Student: The target is dihydroneopterin aldolase from Nisaea, and the site is a mostly helical surface bordered by loops.

The target sequence is: MARDRIGDNVTSLDVVRESAANPERQPSYTVKIRDLVLNMFIGVHEFEKAKPQRVKVSVELTLDYPEEGIGNHYSRVFCYETFIGRIRMIAEAGHVLLVEGFAERICDLAFDDRRIRAVKVEVEKLDIFSDAAGVGTLIEKFRPQD

The starting minibinder, 90 residues long, is: GIDYRKLLFKLLDKLAKDATPRQKRFIKLLRRFLRSVGDEQFTDKIVEEVFEVLAQAFPDNEEVKEKHIDFYIEVGQYQKAYDLYKKANQ

Predicted complex (target, then binder):
């Protein structure tokens, strides 16, 4: 394929794709926390302040893939155990007012790790309506650009 | 420097003596967390967060307030230490 160095076989589409520095072409991997159920005090209503309810948390983290690969190197992976522990601490320290606020706080925790490009957080109350499986919010945030 | 993992375990032992059932459950959760966090992950940020959740769970405990202020002094965050000191003396 010697002609790809000369460029006479390079189409204008190929040039556009290369010049457009596409973040989607950067290597990444995903950490998923699926359906973490917490028993916590959450919500604005007085009855919600009196007793805990079940809250389901799902998190999807998009991380930079390490240039040297992961292999068996523990330090190269995101520590989801610590992350889940931090979520549990927030949930059990006191009353949480809004599912949206809880989801935002979880996003903030994620961005403490500089390898994280994006975070998607779903938080659902499971006990609020007998005829709904859950009600809550889904928030997606991207690392702010400098 | 100060070994905050050991300090926090000792503080939790003291807090457990007069804790409500909800607070005892929270202490159990914190002990598990502090045991599981590796040395590389046990940063000043984590210690700060633990003090913040302790302050929320034990809002009237004077030793929690004192150790929280001491932490900020130890890490050189003097404005945060002063703000907590002012709040504690209102």

How should I read the comparisons?

Tutor: Every structure and binding effect here is computed, not measured. Each mutant of the binder is compared with the parent, the best design so far.

Student: Would the binder bind better or worse after Ala57→Leu?

Tutor: Worse, by prediction. Ala57, on helix 3, just grazes the target's Ala93. The mutant has no reliable modelled placement, so it is only a guess that leucine is too bulky there.

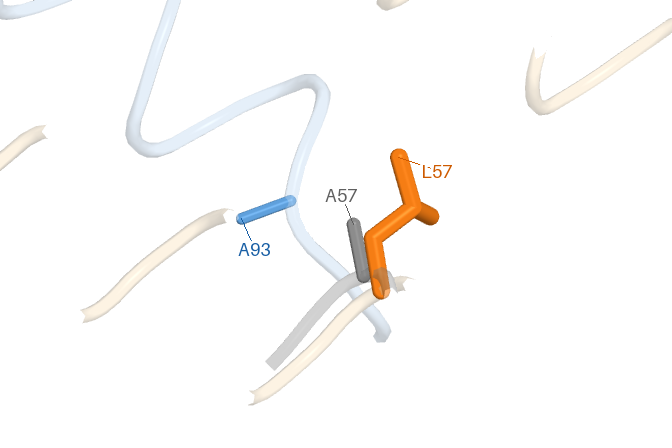
Ala57→Leu near the target's Ala93, with the old side chain gray, the new one orange and target residues blue. Only one of the repeated predictions is pictured each time, with dashes for its possible hydrogen bonds; the description keeps to bonds found in a majority of the models.

Student: Do Arg22→Gln and Gln56→Glu make a better or a worse binder?

Tutor: A far worse one, as predicted. In the parent, Arg22 on helix 2 rests against the target's Phe41, and Gln56 on helix 3 against its Ala93 and Gly94. Both mutations make the binder more negative, but the mutant's placement is uncertain and neither can be blamed alone.

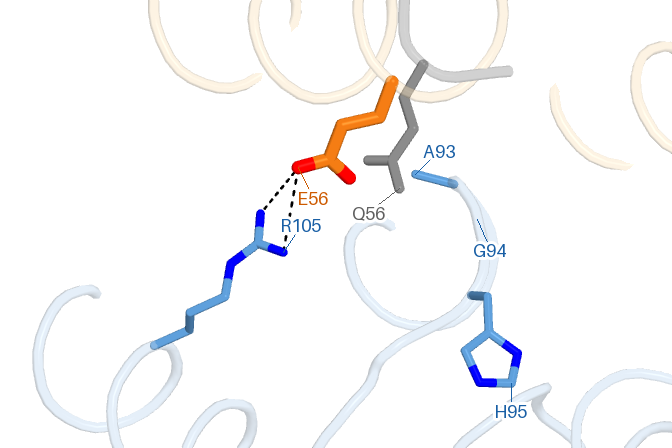
Gln56→Glu beside the target's Ala93, Gly94 and Arg105.

Student: Do Glu49→Ser and Lys65→Tyr do anything to binding at all?

Tutor: Yes, they are predicted to strengthen it, and this mutant becomes the parent. Glu49, on helix 3, forms a salt bridge with the target's Arg86 but sits near its negative Asp112. Serine only brushes the target's Arg86 and Leu109, so relief from repulsion may outweigh the lost bridge. Position 65, on helix 4, makes no lasting contact either way, though it could still contribute.

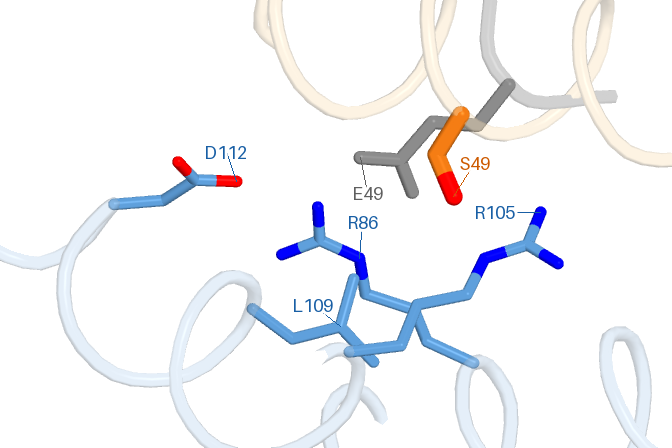
Glu49→Ser among the target's Arg86, Leu109 and Asp112.

Student: Which way do Glu40→Asp and Ser49→Ala shift affinity?

Tutor: Downward; predicted affinity drops. The binder's loop residue 40 loses its light touch on the target's Ser75, while Ala49 still grazes the target's Arg86 but no longer its Leu109. Either the shorter acid or the missing hydroxyl could matter.

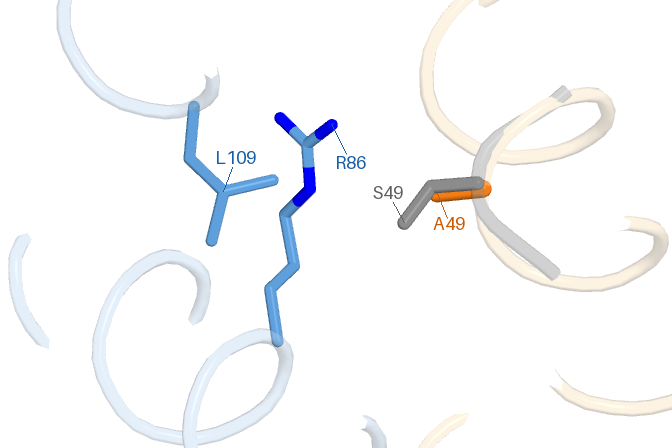
Ser49→Ala near the target's Arg86 and Leu109.

Student: Suppose Val53→Ile and Gln56→Asn were introduced. What would happen?

Tutor: Binding would be expected to weaken greatly. On helix 3, Ile53 keeps valine's contacts with the target's Met89 and Ala93 but loses its Ile90. The shorter Asn56 lacks the hydrogen bond that Gln56 makes to the target's Arg105 in this parent. A backbone hydrogen bond from binder Ala57 to target Ala93 also goes, perhaps because extra bulk unseats the helix.

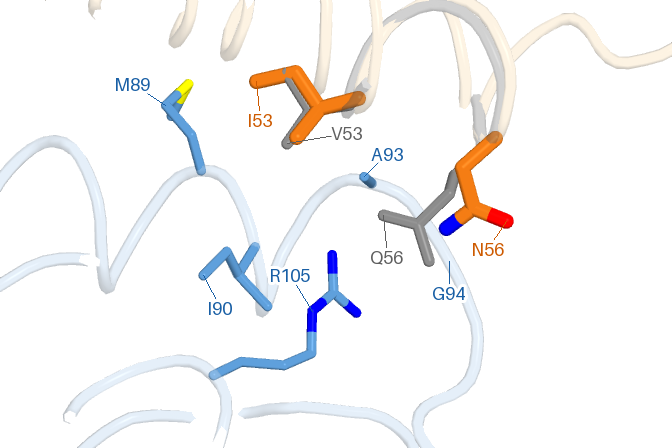
Val53→Ile and Gln56→Asn facing the target's Met89, Ile90, Ala93 and Arg105.

Student: Would binding be better or worse after Ile46→Glu and Gln56→Leu?

Tutor: Far worse, the prediction suggests. The parent's Ile46, on helix 3, lies against the target's Arg86. Glutamate might seem a natural partner for arginine, but it gives up hydrophobic surface, and leucine cannot hydrogen-bond to the target's Arg105. With no dependable structure for the mutant, these remain possibilities.

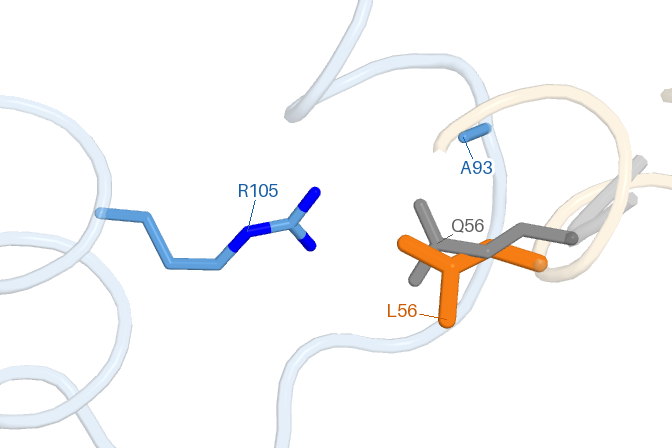
Gln56→Leu near the target's Ala93 and Arg105.

Student: Could you assess whether Ile46→Val and Gln56→Thr give a better or a worse binder?

Tutor: A better one, as computed, and both carry forward. The smaller Val46 still meets the target's Arg86, and Thr56 its Ala93. The hydrogen bonds to the target's Arg105 and Ala93 backbone disappear, so neither seems essential. The contacts do not explain the gain.

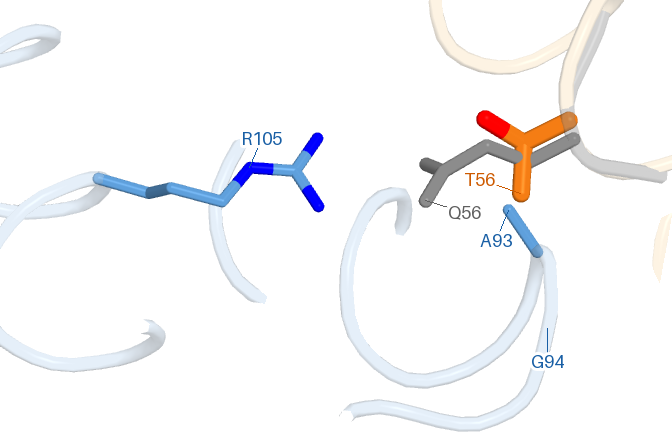
Gln56→Thr beside the target's Ala93, Gly94 and Arg105.

Student: Do Gln41→Ser and Ala57→Phe affect binding at all?

Tutor: Yes, they sharply weaken predicted binding, leaving no trustworthy placement. The parent's loop residue Gln41 touches the target's Cys79 and Thr82, and Ala57 sits against its Ala93. Serine may be too short, while phenylalanine, like leucine earlier, may crowd position 57.

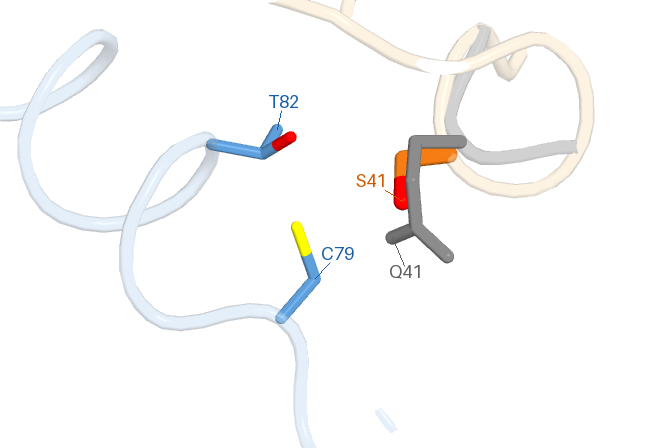
Gln41→Ser near the target's Cys79 and Thr82.

Student: In which direction does Gln41→Asn shift affinity?

Tutor: Neither; predicted affinity is about the same, and the parent stays. The shorter amide keeps the target's Cys79 and lets go of its Thr82, suggesting that second contact is dispensable.

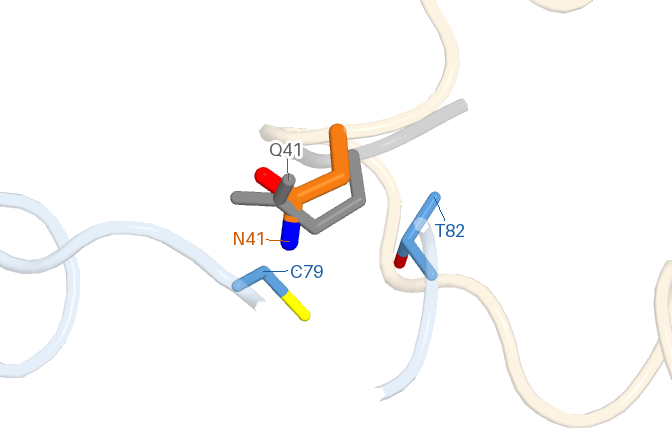
Gln41→Asn near the target's Cys79 and Thr82.

Student: What would happen with Arg22→Ile and Phe26→Lys?

Tutor: Modelled binding would weaken. Ile22 loses arginine's contacts with the target's Phe41 and Gly94. On helix 2, Phe26 lies against the target's Glu92 and Ala93, whereas lysine forms a salt bridge with that glutamate and a hydrogen bond to its backbone. The new polar contacts apparently cannot repay the lost packing.

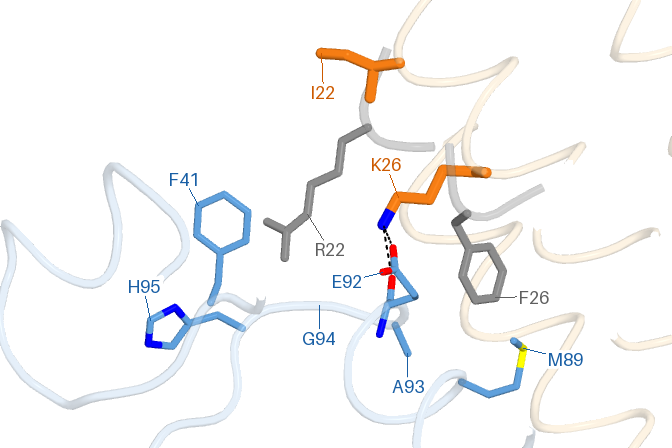
Phe26→Lys and Arg22→Ile around the target's Phe41, Glu92, Ala93 and Gly94.

Student: Would it bind better or worse after Phe26→His and Leu29→Tyr?

Tutor: Far worse, by prediction. Both parent residues, on helix 2, lean on the target's Glu92. More polar rings may suit this face poorly, but the mutant cannot be placed confidently enough to tell.

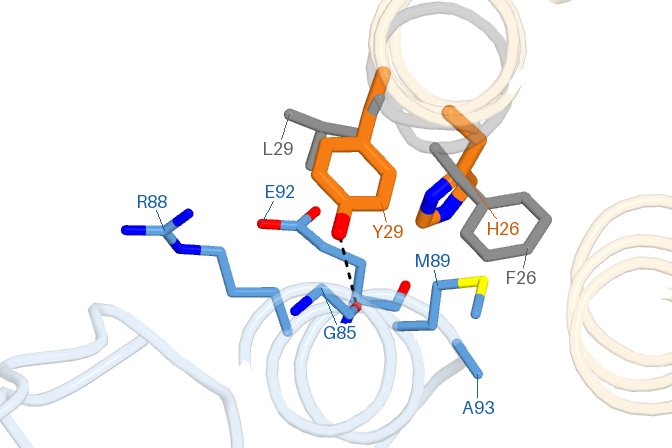
Leu29→Tyr and Phe26→His along the target's Arg88, Met89, Glu92 and Ala93.

Student: Do Leu30→Arg and Val46→Ala make a better or a worse binder?

Tutor: A far worse one in the model, and it sits differently. Leu30, on helix 2, meets the target's Met89, and Val46 its Arg86; neither replacement keeps a steady contact. Putting a charge beside methionine while trimming position 46 plausibly disrupts the hydrophobic face.

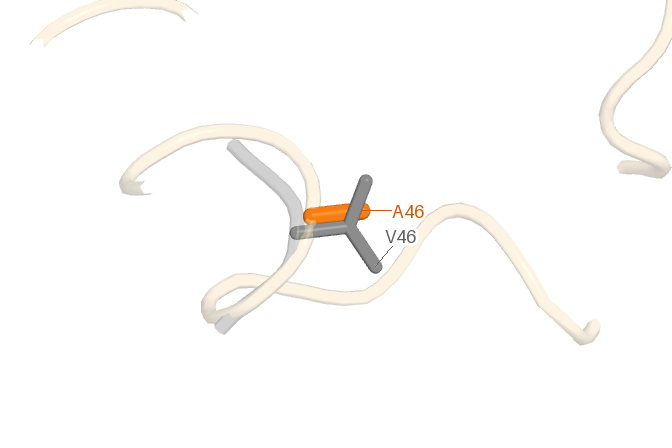
Val46→Ala, with the old binder laid onto the new pose and no target residue close enough to draw.

Student: Do Arg22→Ala and Leu30→Ala do anything to binding?

Tutor: Not really; they are predicted to be neutral, and the parent stays. Ala22 loses the target's Phe41 and Gly94, and Ala30 only skims its Met89. Other contacts may compensate: binder Phe26 reaches that methionine, and binder Ser49 hydrogen-bonds to the target's Arg86.

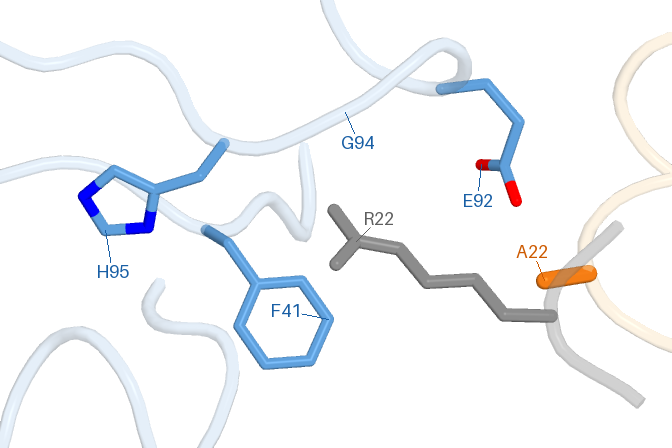
Arg22→Ala near the target's Phe41, Glu92 and Gly94.

Student: Which way do Gln41→Asn and Val53→Ala move affinity?

Tutor: Upward; predicted affinity rises, and this is the new parent. Asn41 again keeps only the target's Cys79. Val53 touches the target's Met89, Ile90 and Ala93, and alanine just the methionine, while binder Ser49 gains a hydrogen bond to the target's Arg86. Since Asn41 alone is neutral, Ala53 probably drives the gain, perhaps by letting helix 3 settle better.

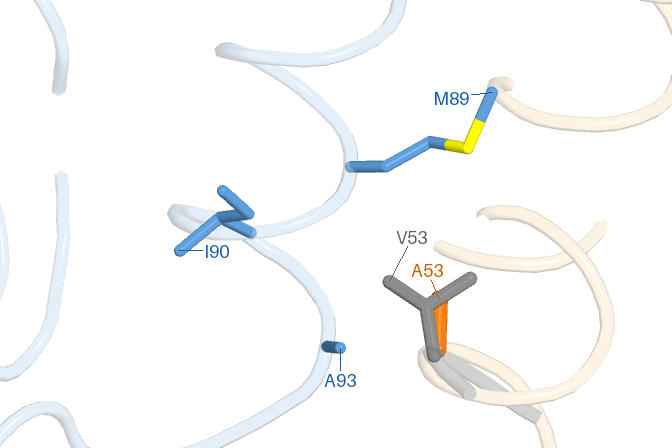
Val53→Ala facing the target's Met89, Ile90 and Ala93.

Student: Suppose Leu29→Phe and Val47→Ile were introduced. What then?

Tutor: Little change is expected, so neither is kept. Phe29 covers the target's Arg88, Met89 and Glu92, just as leucine does. Position 47, on helix 3, has no persistent target contact in either form.

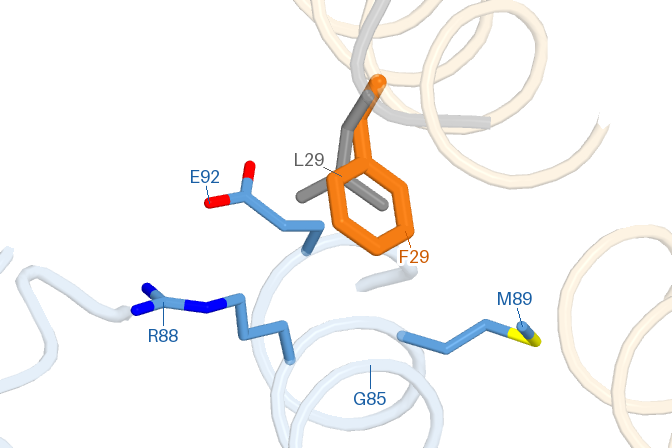
Leu29→Phe against the target's Arg88, Met89 and Glu92.

Student: Would binding be better or worse after Asn41→His and Ser49→Val?

Tutor: Far worse, as computed. His41 keeps the target's Cys79 and adds its Tyr74. Val49 presses against the target's Arg86 and Leu109 but cannot make serine's hydrogen bond to that arginine. The lost bond, or bulk at either position, may outweigh the added packing.

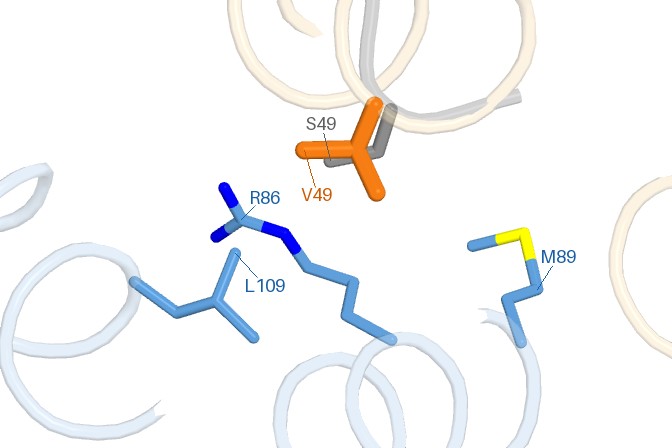
Ser49→Val among the target's Arg86, Met89 and Leu109.

Student: Does Phe26→Leu make a better or a worse binder?

Tutor: A better one, by prediction, and it is kept. Leucine retains the target's Glu92 and Ala93 while giving up its Met89. A smaller hydrophobic side chain may fit more comfortably, though the contacts alone do not show why.

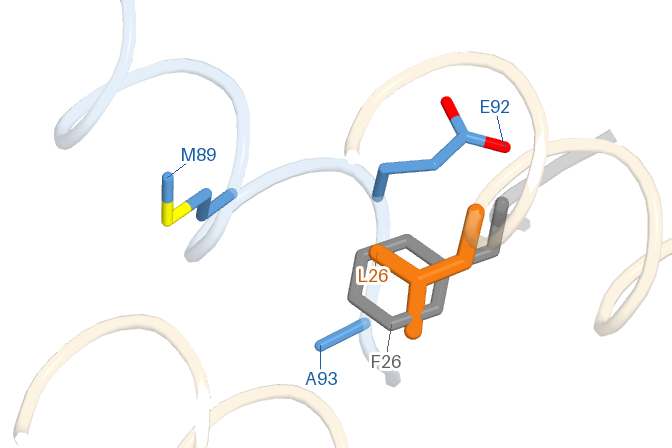
Phe26→Leu beside the target's Met89, Glu92 and Ala93.

Student: Which design is best overall?

Tutor: This last one, predicted to be far better than the start, with a confidently modelled interface. It carries Phe26→Leu, Gln41→Asn, Ile46→Val, Glu49→Ser, Val53→Ala, Gln56→Thr and Lys65→Tyr.

Its sequence is: GIDYRKLLFKLLDKLAKDATPRQKRLIKLLRRFLRSVGDENFTDKVVESVFEALATAFPDNEEVYEKHIDFYIEVGQYQKAYDLYKKANQ

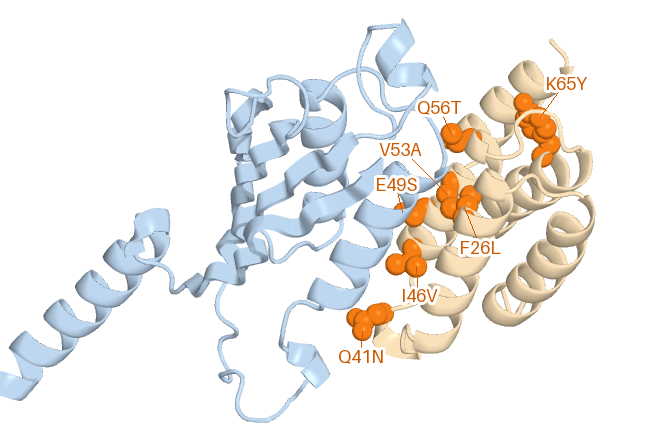
The final complex, with the target pale blue, the binder pale orange and side chains that differ from the start as orange spheres.

Student: So what does this target want from a binder?

Tutor: The predictions favor a hydrophobic face on helix 2: Leu29, Leu30 and Phe33 around the target's Met89, and Leu26 against its Glu92 and Ala93. At the edges, binder Arg25 forms a salt bridge with the target's Glu92, and an amide at binder position 41 meets the target's Cys79.

On helix 3, where Val50 also touches that methionine, they favor compact side chains: Val46, a Ser49 able to hydrogen-bond to the target's Arg86, Ala53, and Thr56 and Ala57 against the target's Ala93. They disfavor bulk at binder position 57. On the less certain evidence of paired mutations, they also discourage bulk at 53, an acid or a nonpolar residue at 49, and polar or charged replacements at 26, 29, 30 and 46.